The target was the bacterial hemin import ATP-binding protein HmuV.

Target sequence: MLKVSDLTVRYGELTVTDKVSFSLKAGQWLMLVGPNGAGKSTVVSSISGGTSYSGNISVLGRNAKSYRPNELAKLVGVLSQSHSVGYGYTVEEIVRLGRYAHSPGLFAGKSQADDDAVAEAISRTGLEPFLKQSVLTLSGGELQRTFLAQLFAQNPKILILDEPTNHLDLQYQKEVFELIRDWLKEPERAVISVVHDLSLAKAYGTQALLLHRGKTVSQGPISEVFSRENLHSAYSLDVYAWFKDMYGQWQ

Starting minibinder sequence: MTKEEVARKMGVVEIWVRTAQYYWLKEFIKDDVTDEQQAEVMRLAAEGKDEEAMEIARRAYEAQL

Folding the sequences together gives this model.
Amino acid sequence: MLKVSDLTVRYGELTVTDKVSFSLKAGQWLMLVGPNGAGKSTVVSSISGGTSYSGNISVLGRNAKSYRPNELAKLVGVLSQSHSVGYGYTVEEIVRLGRYAHSPGLFAGKSQADDDAVAEAISRTGLEPFLKQSVLTLSGGELQRTFLAQLFAQNPKILILDEPTNHLDLQYQKEVFELIRDWLKEPERAVISVVHDLSLAKAYGTQALLLHRGKTVSQGPISEVFSRENLHSAYSLDVYAWFKDMYGQWQ
Amino acid sequence: MTKEEVARKMGVVEIWVRTAQYYWLKEFIKDDVTDEQQAEVMRLAAEGKDEEAMEIARRAYEAQL
């Protein structure tokens, strides 16, 4: 579904991402991990079309640059950690913005397909009680769920999650990941996410890409990538010993 | 353009910037701003300078009050 080959991004003389390669197949959830400054956000922005890059990115077997913008916007959806909204749209209005790729214009088009997609997204996320409520009055968890519903209404093939649980209470972190896992159960879907919490990555991910200083440390099945040696080389920490100590605080 | 219309359009701009929907951001603003302003908004958003990107768009809309 996604193939990235020799992805390189430079800002002036500084190379922030250096020949990063990986693939993402249907049914996979790739966890993009590594310390801060490892190049994770640059990989995400290259795939979403936000930054210039060398190398190749293919989406569904076509070069990403060969898509018309509205075609690519139907295939790739991004959920950010940000949920700041300065205008009092209702939940329904925010979710319906996910249909912009299919029916351009803020309030143009009332196709049955758009109505069905919005209704499905609302149902999947349990937002029926909030439908007419202003997003300015939502909790952070409710607002994040609203933006997840917008993404479900868009109905892409590939989700890109940029720290999707950051700043959320623990309960809402679990809920977001469970909703994405359920979404991924349907055919012809895949997820790539930037996650700083290695325990969440291990619990929900199928694949991982471990970066350090813009280069790939390891890529593949999460059990192989999350070896003690690989994590030590990237984080300069015995992560397994650290988590054993942390888990011990609950015993 | 009214102050309310500016606020409403800026709400959509913010959503597209925050969700990295750069293709729809470009399409949404293309008839509302100059080519130079559009290019600046897109460049800043791609660099992760969200607030600066939104400020360019806000000023362009406010100039039409």

All structures and effects described here were computed, and none was confirmed by experiment.

The T19I mutant was predicted to bind the target worse than the starting design, which stayed on as the parent. T19, at the end of the binder's first helix, had rested against target F147. Isoleucine keeps threonine's branched shape but is larger and has no hydroxyl, so the site may need a small or polar side chain. The mutant could not be placed reliably on the target, which left the cause uncertain.

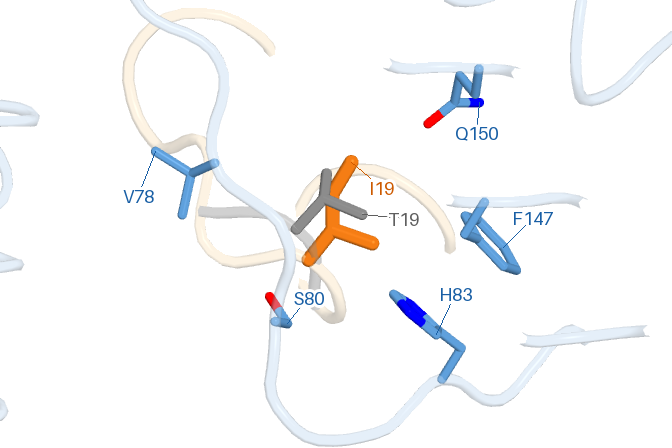
T19I near target S80, H83 and F147, with the old side chain in gray, the new one in orange and target residues in blue. Throughout, dashed lines are the polar contacts of just the one model drawn; the description keeps to bonds found in a majority of the models.

Under R8P and W16R, the predicted interface became far weaker, and the pair was dropped. In the parent, R8 lay against target Y87 and Y89, with a backbone hydrogen bond to Y89, while binder W16 covered target L97 and Y100. The mutant had no dependable bound structure. Proline could have distorted the first helix, and arginine brought a charge to a largely nonpolar patch, so either might have done the damage.

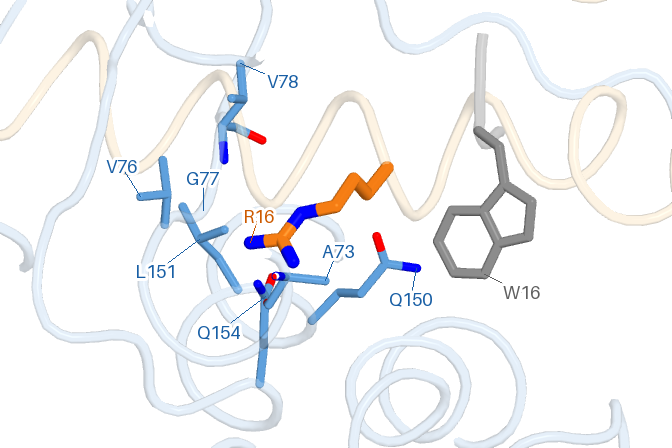
W16R, with the mutant laid onto the parent's pose, near target A73, V78, Q150 and Q154.

For predicted binding, V12I with W16F was about neutral, and the parent was retained. Binder V12 had touched target Y89 and L106, whereas I12 kept only Y89. The smaller ring of binder F16 still met target Y100 but no longer reached L97, which binder I15 picked up instead. This face of the first helix seemed able to redistribute its contacts when both replacements stayed hydrophobic.

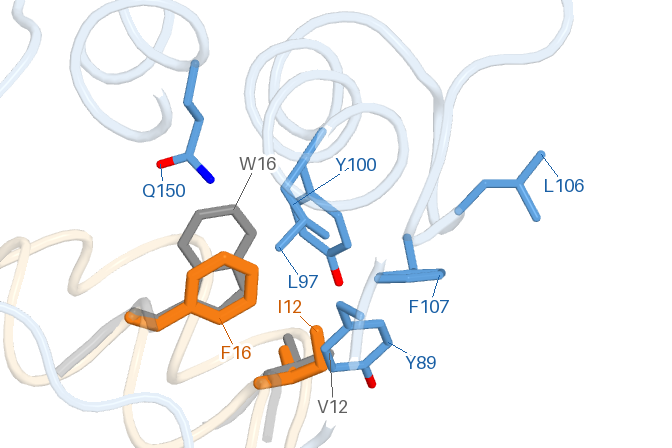
V12I and W16F beside target Y89, L97, Y100 and L106.

E4L and E14I together left the design a weaker binder in the prediction, and neither was kept. Binder E4 had hydrogen-bonded to target Y87, and binder E14 had leaned on target V85 while hydrogen-bonding to the backbone of G86. Leucine and isoleucine side chains cannot form such bonds. That may explain the decline, although the mutant's position on the target was uncertain and the two mutations were not separated.

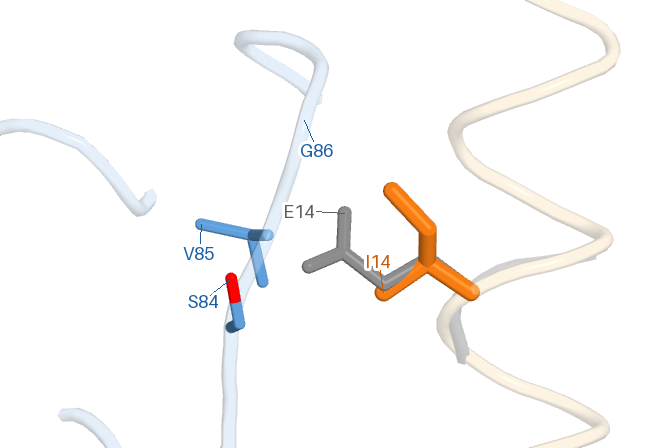
E14I next to target S84, V85 and G86.

The R8V and Q21G mutations sharply reduced predicted affinity and were discarded. Valine is probably too short to lie along target Y87 and Y89 as binder R8 had, and it is less suited to a helix. Q21, in the loop after the binder's first helix, had only grazed target G77, V78 and Q154, but glycine could have made that loop more flexible. No reliable complex emerged to distinguish these possibilities.

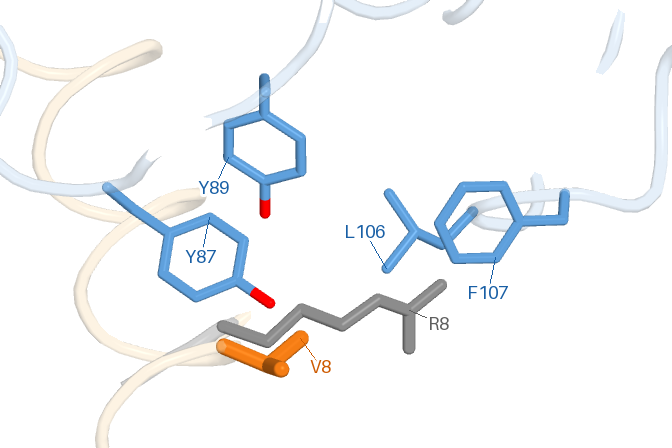
R8V among target Y87, Y89, L106 and F107.

The mutant carrying A20K and W24R was predicted to bind far better, and it became the parent. In the binder's loop, A20 had touched target V78, whereas the longer K20 reached target S80 and formed a salt bridge with D162. In the second helix, W24 had sat against target A73, Y100 and A101, and R24 instead hydrogen-bonded to target Q150 and Q154. Binder F28 also gained target L106, while binder I15 lost target F147. Both new side chains found polar partners, but the gain could not be assigned to either alone.

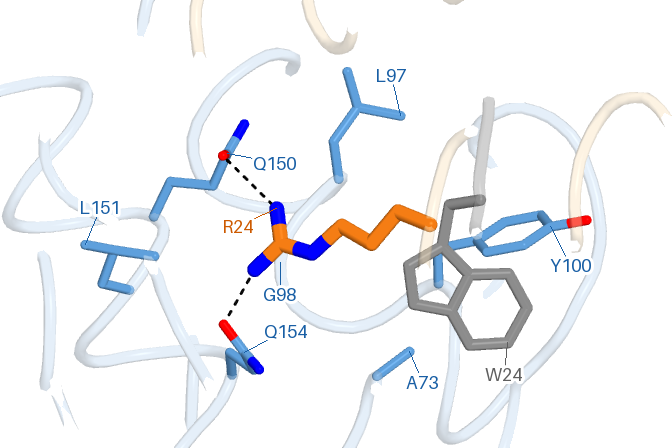
W24R surrounded by target A73, Y100, Q150 and Q154.

With M42I, the modelled interface grew stronger, and the mutation was carried forward. M42, in the binder's third helix, had made no consistent contact with the target, whereas I42 settled against target G50. Glycine leaves its backbone exposed, and a compact, less flexible side chain may cover that surface more steadily than methionine. Elsewhere, binder E27 gained contact with target Y100, while binder R8 lost its backbone hydrogen bond to target Y89 and binder E14 came away from target V85.

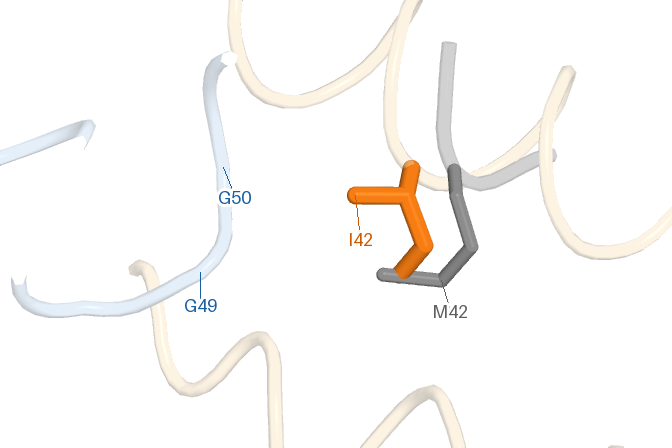
M42I opposite target G49 and G50.

As far as predicted binding went, R24Y with K26M made little difference, so the parent was unchanged. Binder Y24 gave up arginine's hydrogen bonds to target Q150 and Q154, fitting instead against A73, G98, A101 and Q154 and bonding to the backbone of G98. Binder M26 kept lysine's contact with target P69 and added G49. Binder R18 also met target H83, and binder Q21 took up a hydrogen bond to target Q154. The new interactions may have roughly repaid those lost.

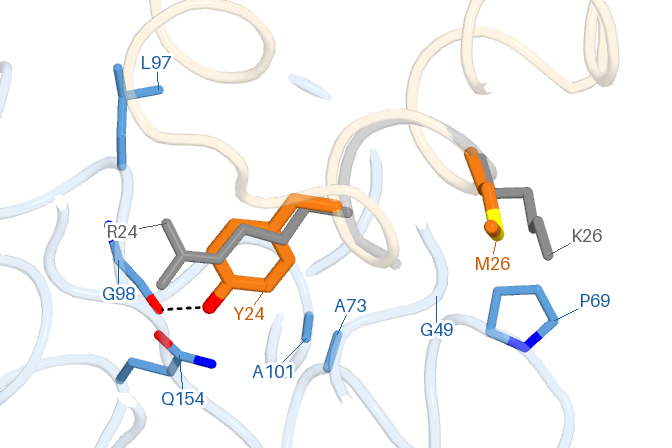
R24Y and K26M with target G49, P69, A73, G98 and Q154.

E5F made the design a weaker predicted binder and was not adopted. Binder E5 had no persistent partner on the target, and F5 reached target L106. Binder R8 also regained target Y87 and its backbone hydrogen bond to Y89, and binder Y22 gained target S48. These added contacts did not explain the result. The exposed glutamate may have mattered to the helix or to the binder's overall charge.

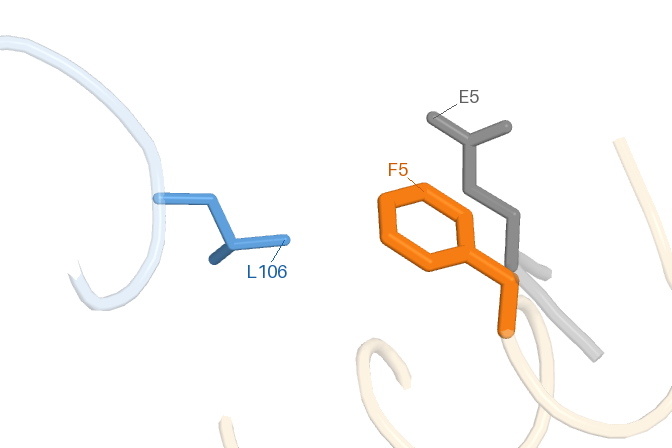
E5F alongside target L106.

The R18V and K26M pair was roughly neutral with respect to computed affinity and was set aside. Binder R18 had lain against target S84 and hydrogen-bonded to its backbone, whereas V18 touched neighbouring H83. Binder M26 again spanned target G49 and P69, and binder E14 recovered its contact with target V85. The arginine at position 18 therefore looked replaceable, though a benefit from methionine could have masked a cost.

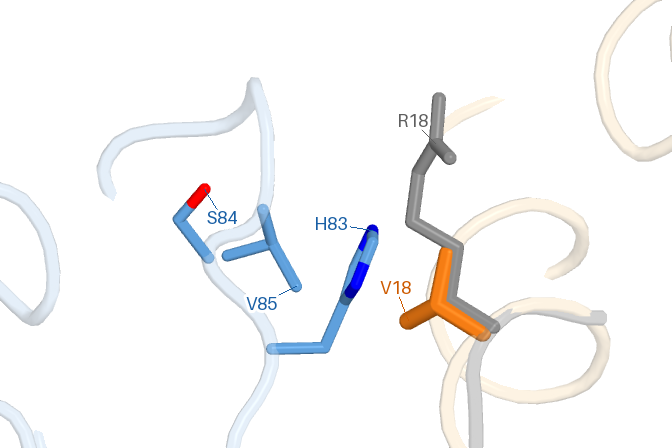
R18V beside target H83, S84 and V85.

The mutant combining Y23R and I42V was expected to bind far worse and was rejected. Binder Y23 had nestled among target I47, S48, G49, L72, A73 and V76, hydrogen-bonding to the backbones of I47 and G49. R23 still bonded to the target backbone, at I47 and S48, but its packing shrank to S48 and L72. The shorter binder V42 lost target G50 and only brushed G49, and binder K26 lost target P69. Poorer filling of this region was a likely cause, and new contacts from binder R8 and R24 did not appear to compensate.

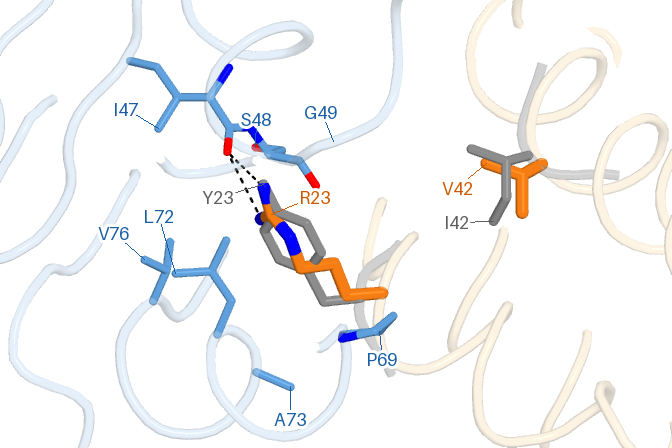
Y23R and I42V near target I47, S48, G49, L72 and V76.

Under Y23E and R24E, the computed interface became much weaker, and the parent stood. Binder E23 touched target P69, L72 and A73 but lacked tyrosine's hydrogen bonds to the backbone of target I47 and G49. Binder E24 met target A73 and kept a hydrogen bond to Q154, losing the one to Q150. Carboxylates are costly to remove from water, so placing two against this fairly nonpolar surface may have added to the loss of the ring. Both mutants lacking Y23 fared badly, though each carried a second mutation.

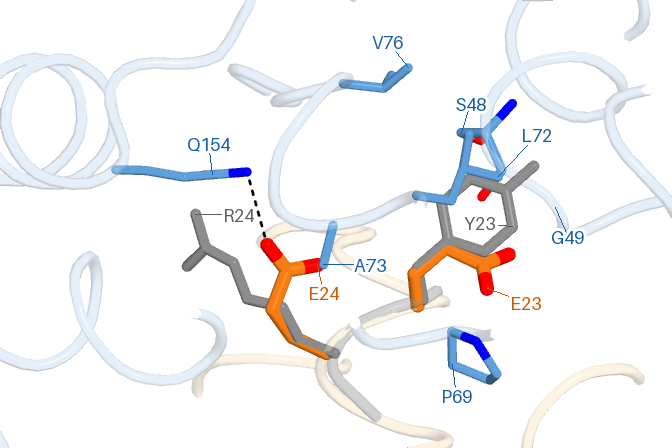
Y23E and R24E facing target P69, L72, A73 and Q154.

For predicted binding, R24L with K26M was beneficial, and this mutant became the parent. Binder L24 rested on target A73 in place of arginine's bonds to target Q150 and Q154, and binder M26 covered target G49 and P69. The first helix also engaged more fully: binder W16 hydrogen-bonded to target Q150, binder V12 reached target L97, and binder R8 restored its backbone bond to target Y89. K26M had been neutral alongside R24Y in the same parent, so the comparison favored leucine over tyrosine. A medium-sized nonpolar side chain may have left room for its neighbours to settle.

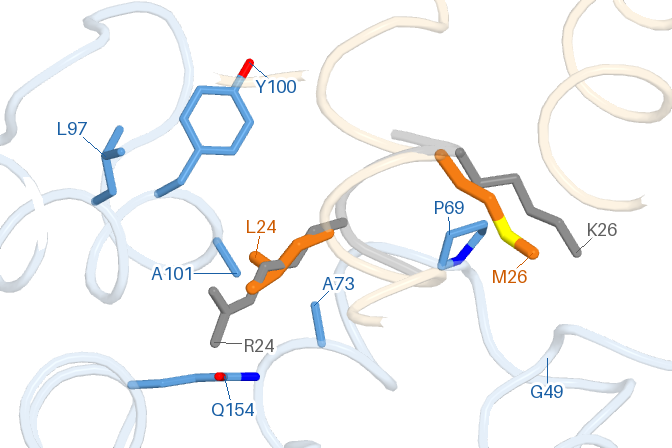
R24L and K26M with target G49, P69, A73 and Q154.

K20R left the design an about equally good binder in the prediction, and lysine was retained. Binder K20 had lain against target S80 and D162 and formed a salt bridge with the latter. R20 only skimmed target S48, V78 and S80, and binder R18 lost its contact with target H83. The contacts did not account for the unchanged outcome, which suggested that the salt bridge itself was dispensable. A positive charge in the vicinity may have been enough.

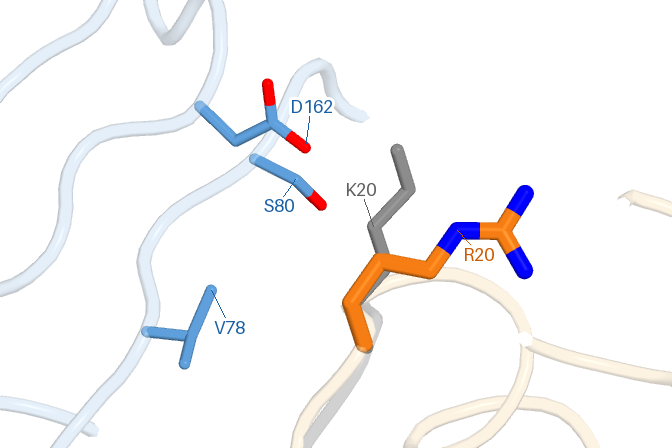
K20R near target V78, S80 and D162.

The R8F and L24E mutations greatly reduced modelled affinity and were not kept. Binder F8 preserved the backbone hydrogen bond to target Y89 and the packing against Y89 and F107, and it added L106. Binder E24 still touched target A73, but binder I15 lost target V85 and binder W16 lost its hydrogen bond to target Q150. A poorly accommodated negative charge at position 24 would fit both glutamate mutants there, although a cost from R8F could not be excluded.

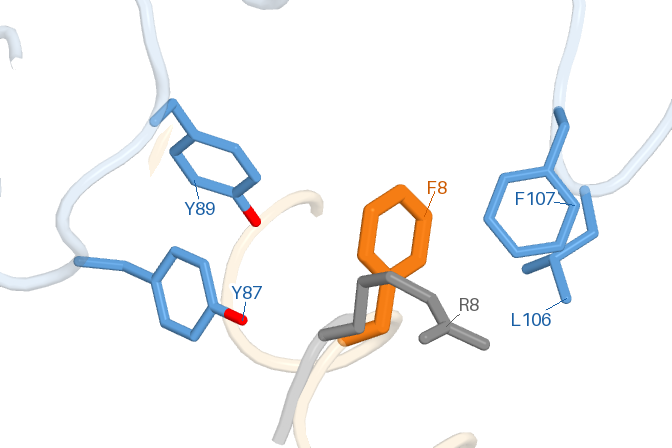
R8F among target Y87, Y89, L106 and F107.

The mutant with M26L and A46L was predicted to bind worse, so the parent remained. Binder M26 had stretched across target G49 and P69, whereas the shorter, branched leucine scarcely reached P69. Binder L46 met target G50 just as alanine had, gaining no partner for its extra bulk, and binder Y23 lost contact with target I47. Lost reach at position 26 or crowding at position 46 could each have been responsible.

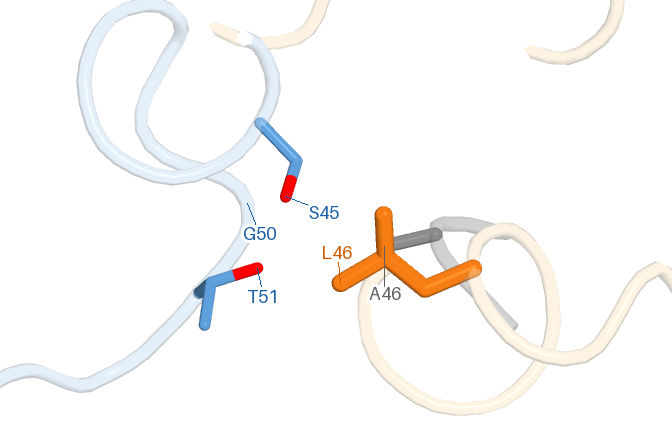
A46L opposite target S45, G50 and T51.

With K20I and L24W, the predicted interface became far weaker, and both were discarded. Binder I20 touched target V78 and S80 but offered no charge to D162. Binder W24 pressed against target A73, G98, Q150 and Q154 and hydrogen-bonded to the backbone of A73. Meanwhile, binder V12 lost target L97, and binder W16 and R18 lost their hydrogen bonds to target Q150 and S80, respectively. The large ring may have made its contacts at the first helix's expense, and the missing charge may also have counted. Like the starting design, this mutant paired a nonpolar residue 20 with tryptophan at 24.

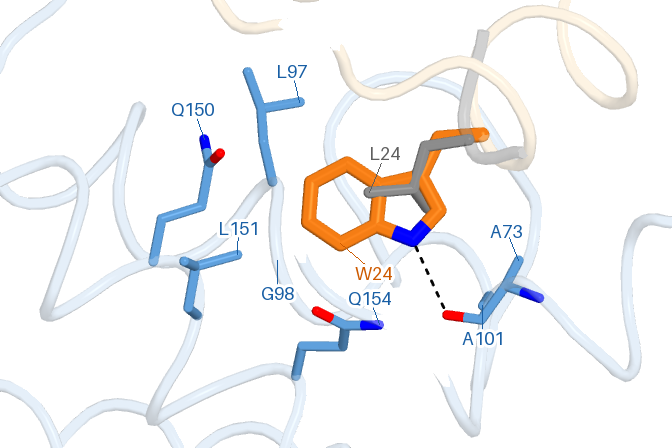
L24W surrounded by target A73, G98, Q150 and Q154.

The best design overall carried A20K, W24L, K26M and M42I relative to the start. It was predicted to bind far better than the starting design, and its interface was modelled with confidence.

Final sequence: MTKEEVARKMGVVEIWVRTKQYYLLMEFIKDDVTDEQQAEVIRLAAEGKDEEAMEIARRAYEAQL

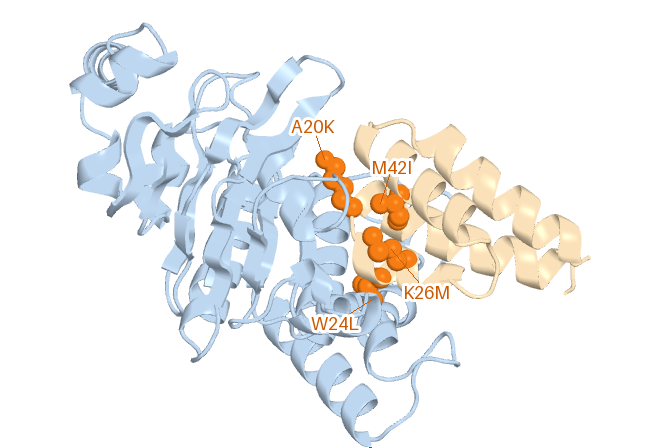
The whole final complex, with the target in pale blue, the binder in pale orange and the side chains that differ from the start as orange spheres.

The predictions favored a binder with tyrosine at position 23, filling the site between target I47 to G49 and L72 to V76 and hydrogen-bonding to the backbone there. Around it, they favored leucine at 24 against target A73 and isoleucine at 42 over target G50. The best combination also had a long, flexible methionine at 26 and a small alanine at 46. At binder position 20, near target D162, lysine and arginine served about equally. The first helix carried much of the remaining interface, with hydrophobic V12, I15 and W16 against target Y89, L97, Y100 and F147, supported by hydrogen bonds from binder R8, E14, R18 and T19.

Among single mutations, the predictions argued against isoleucine at binder position 19 and phenylalanine at 5. Paired mutations, whose causes were less certain, argued against a charged replacement for Y23, glutamate at 24, and tryptophan at 24 combined with a nonpolar residue 20. They also disfavored proline at 8 with arginine at 16, valine at 8 with glycine at 21, nonpolar replacements for both E4 and E14, and leucines at both 26 and 46.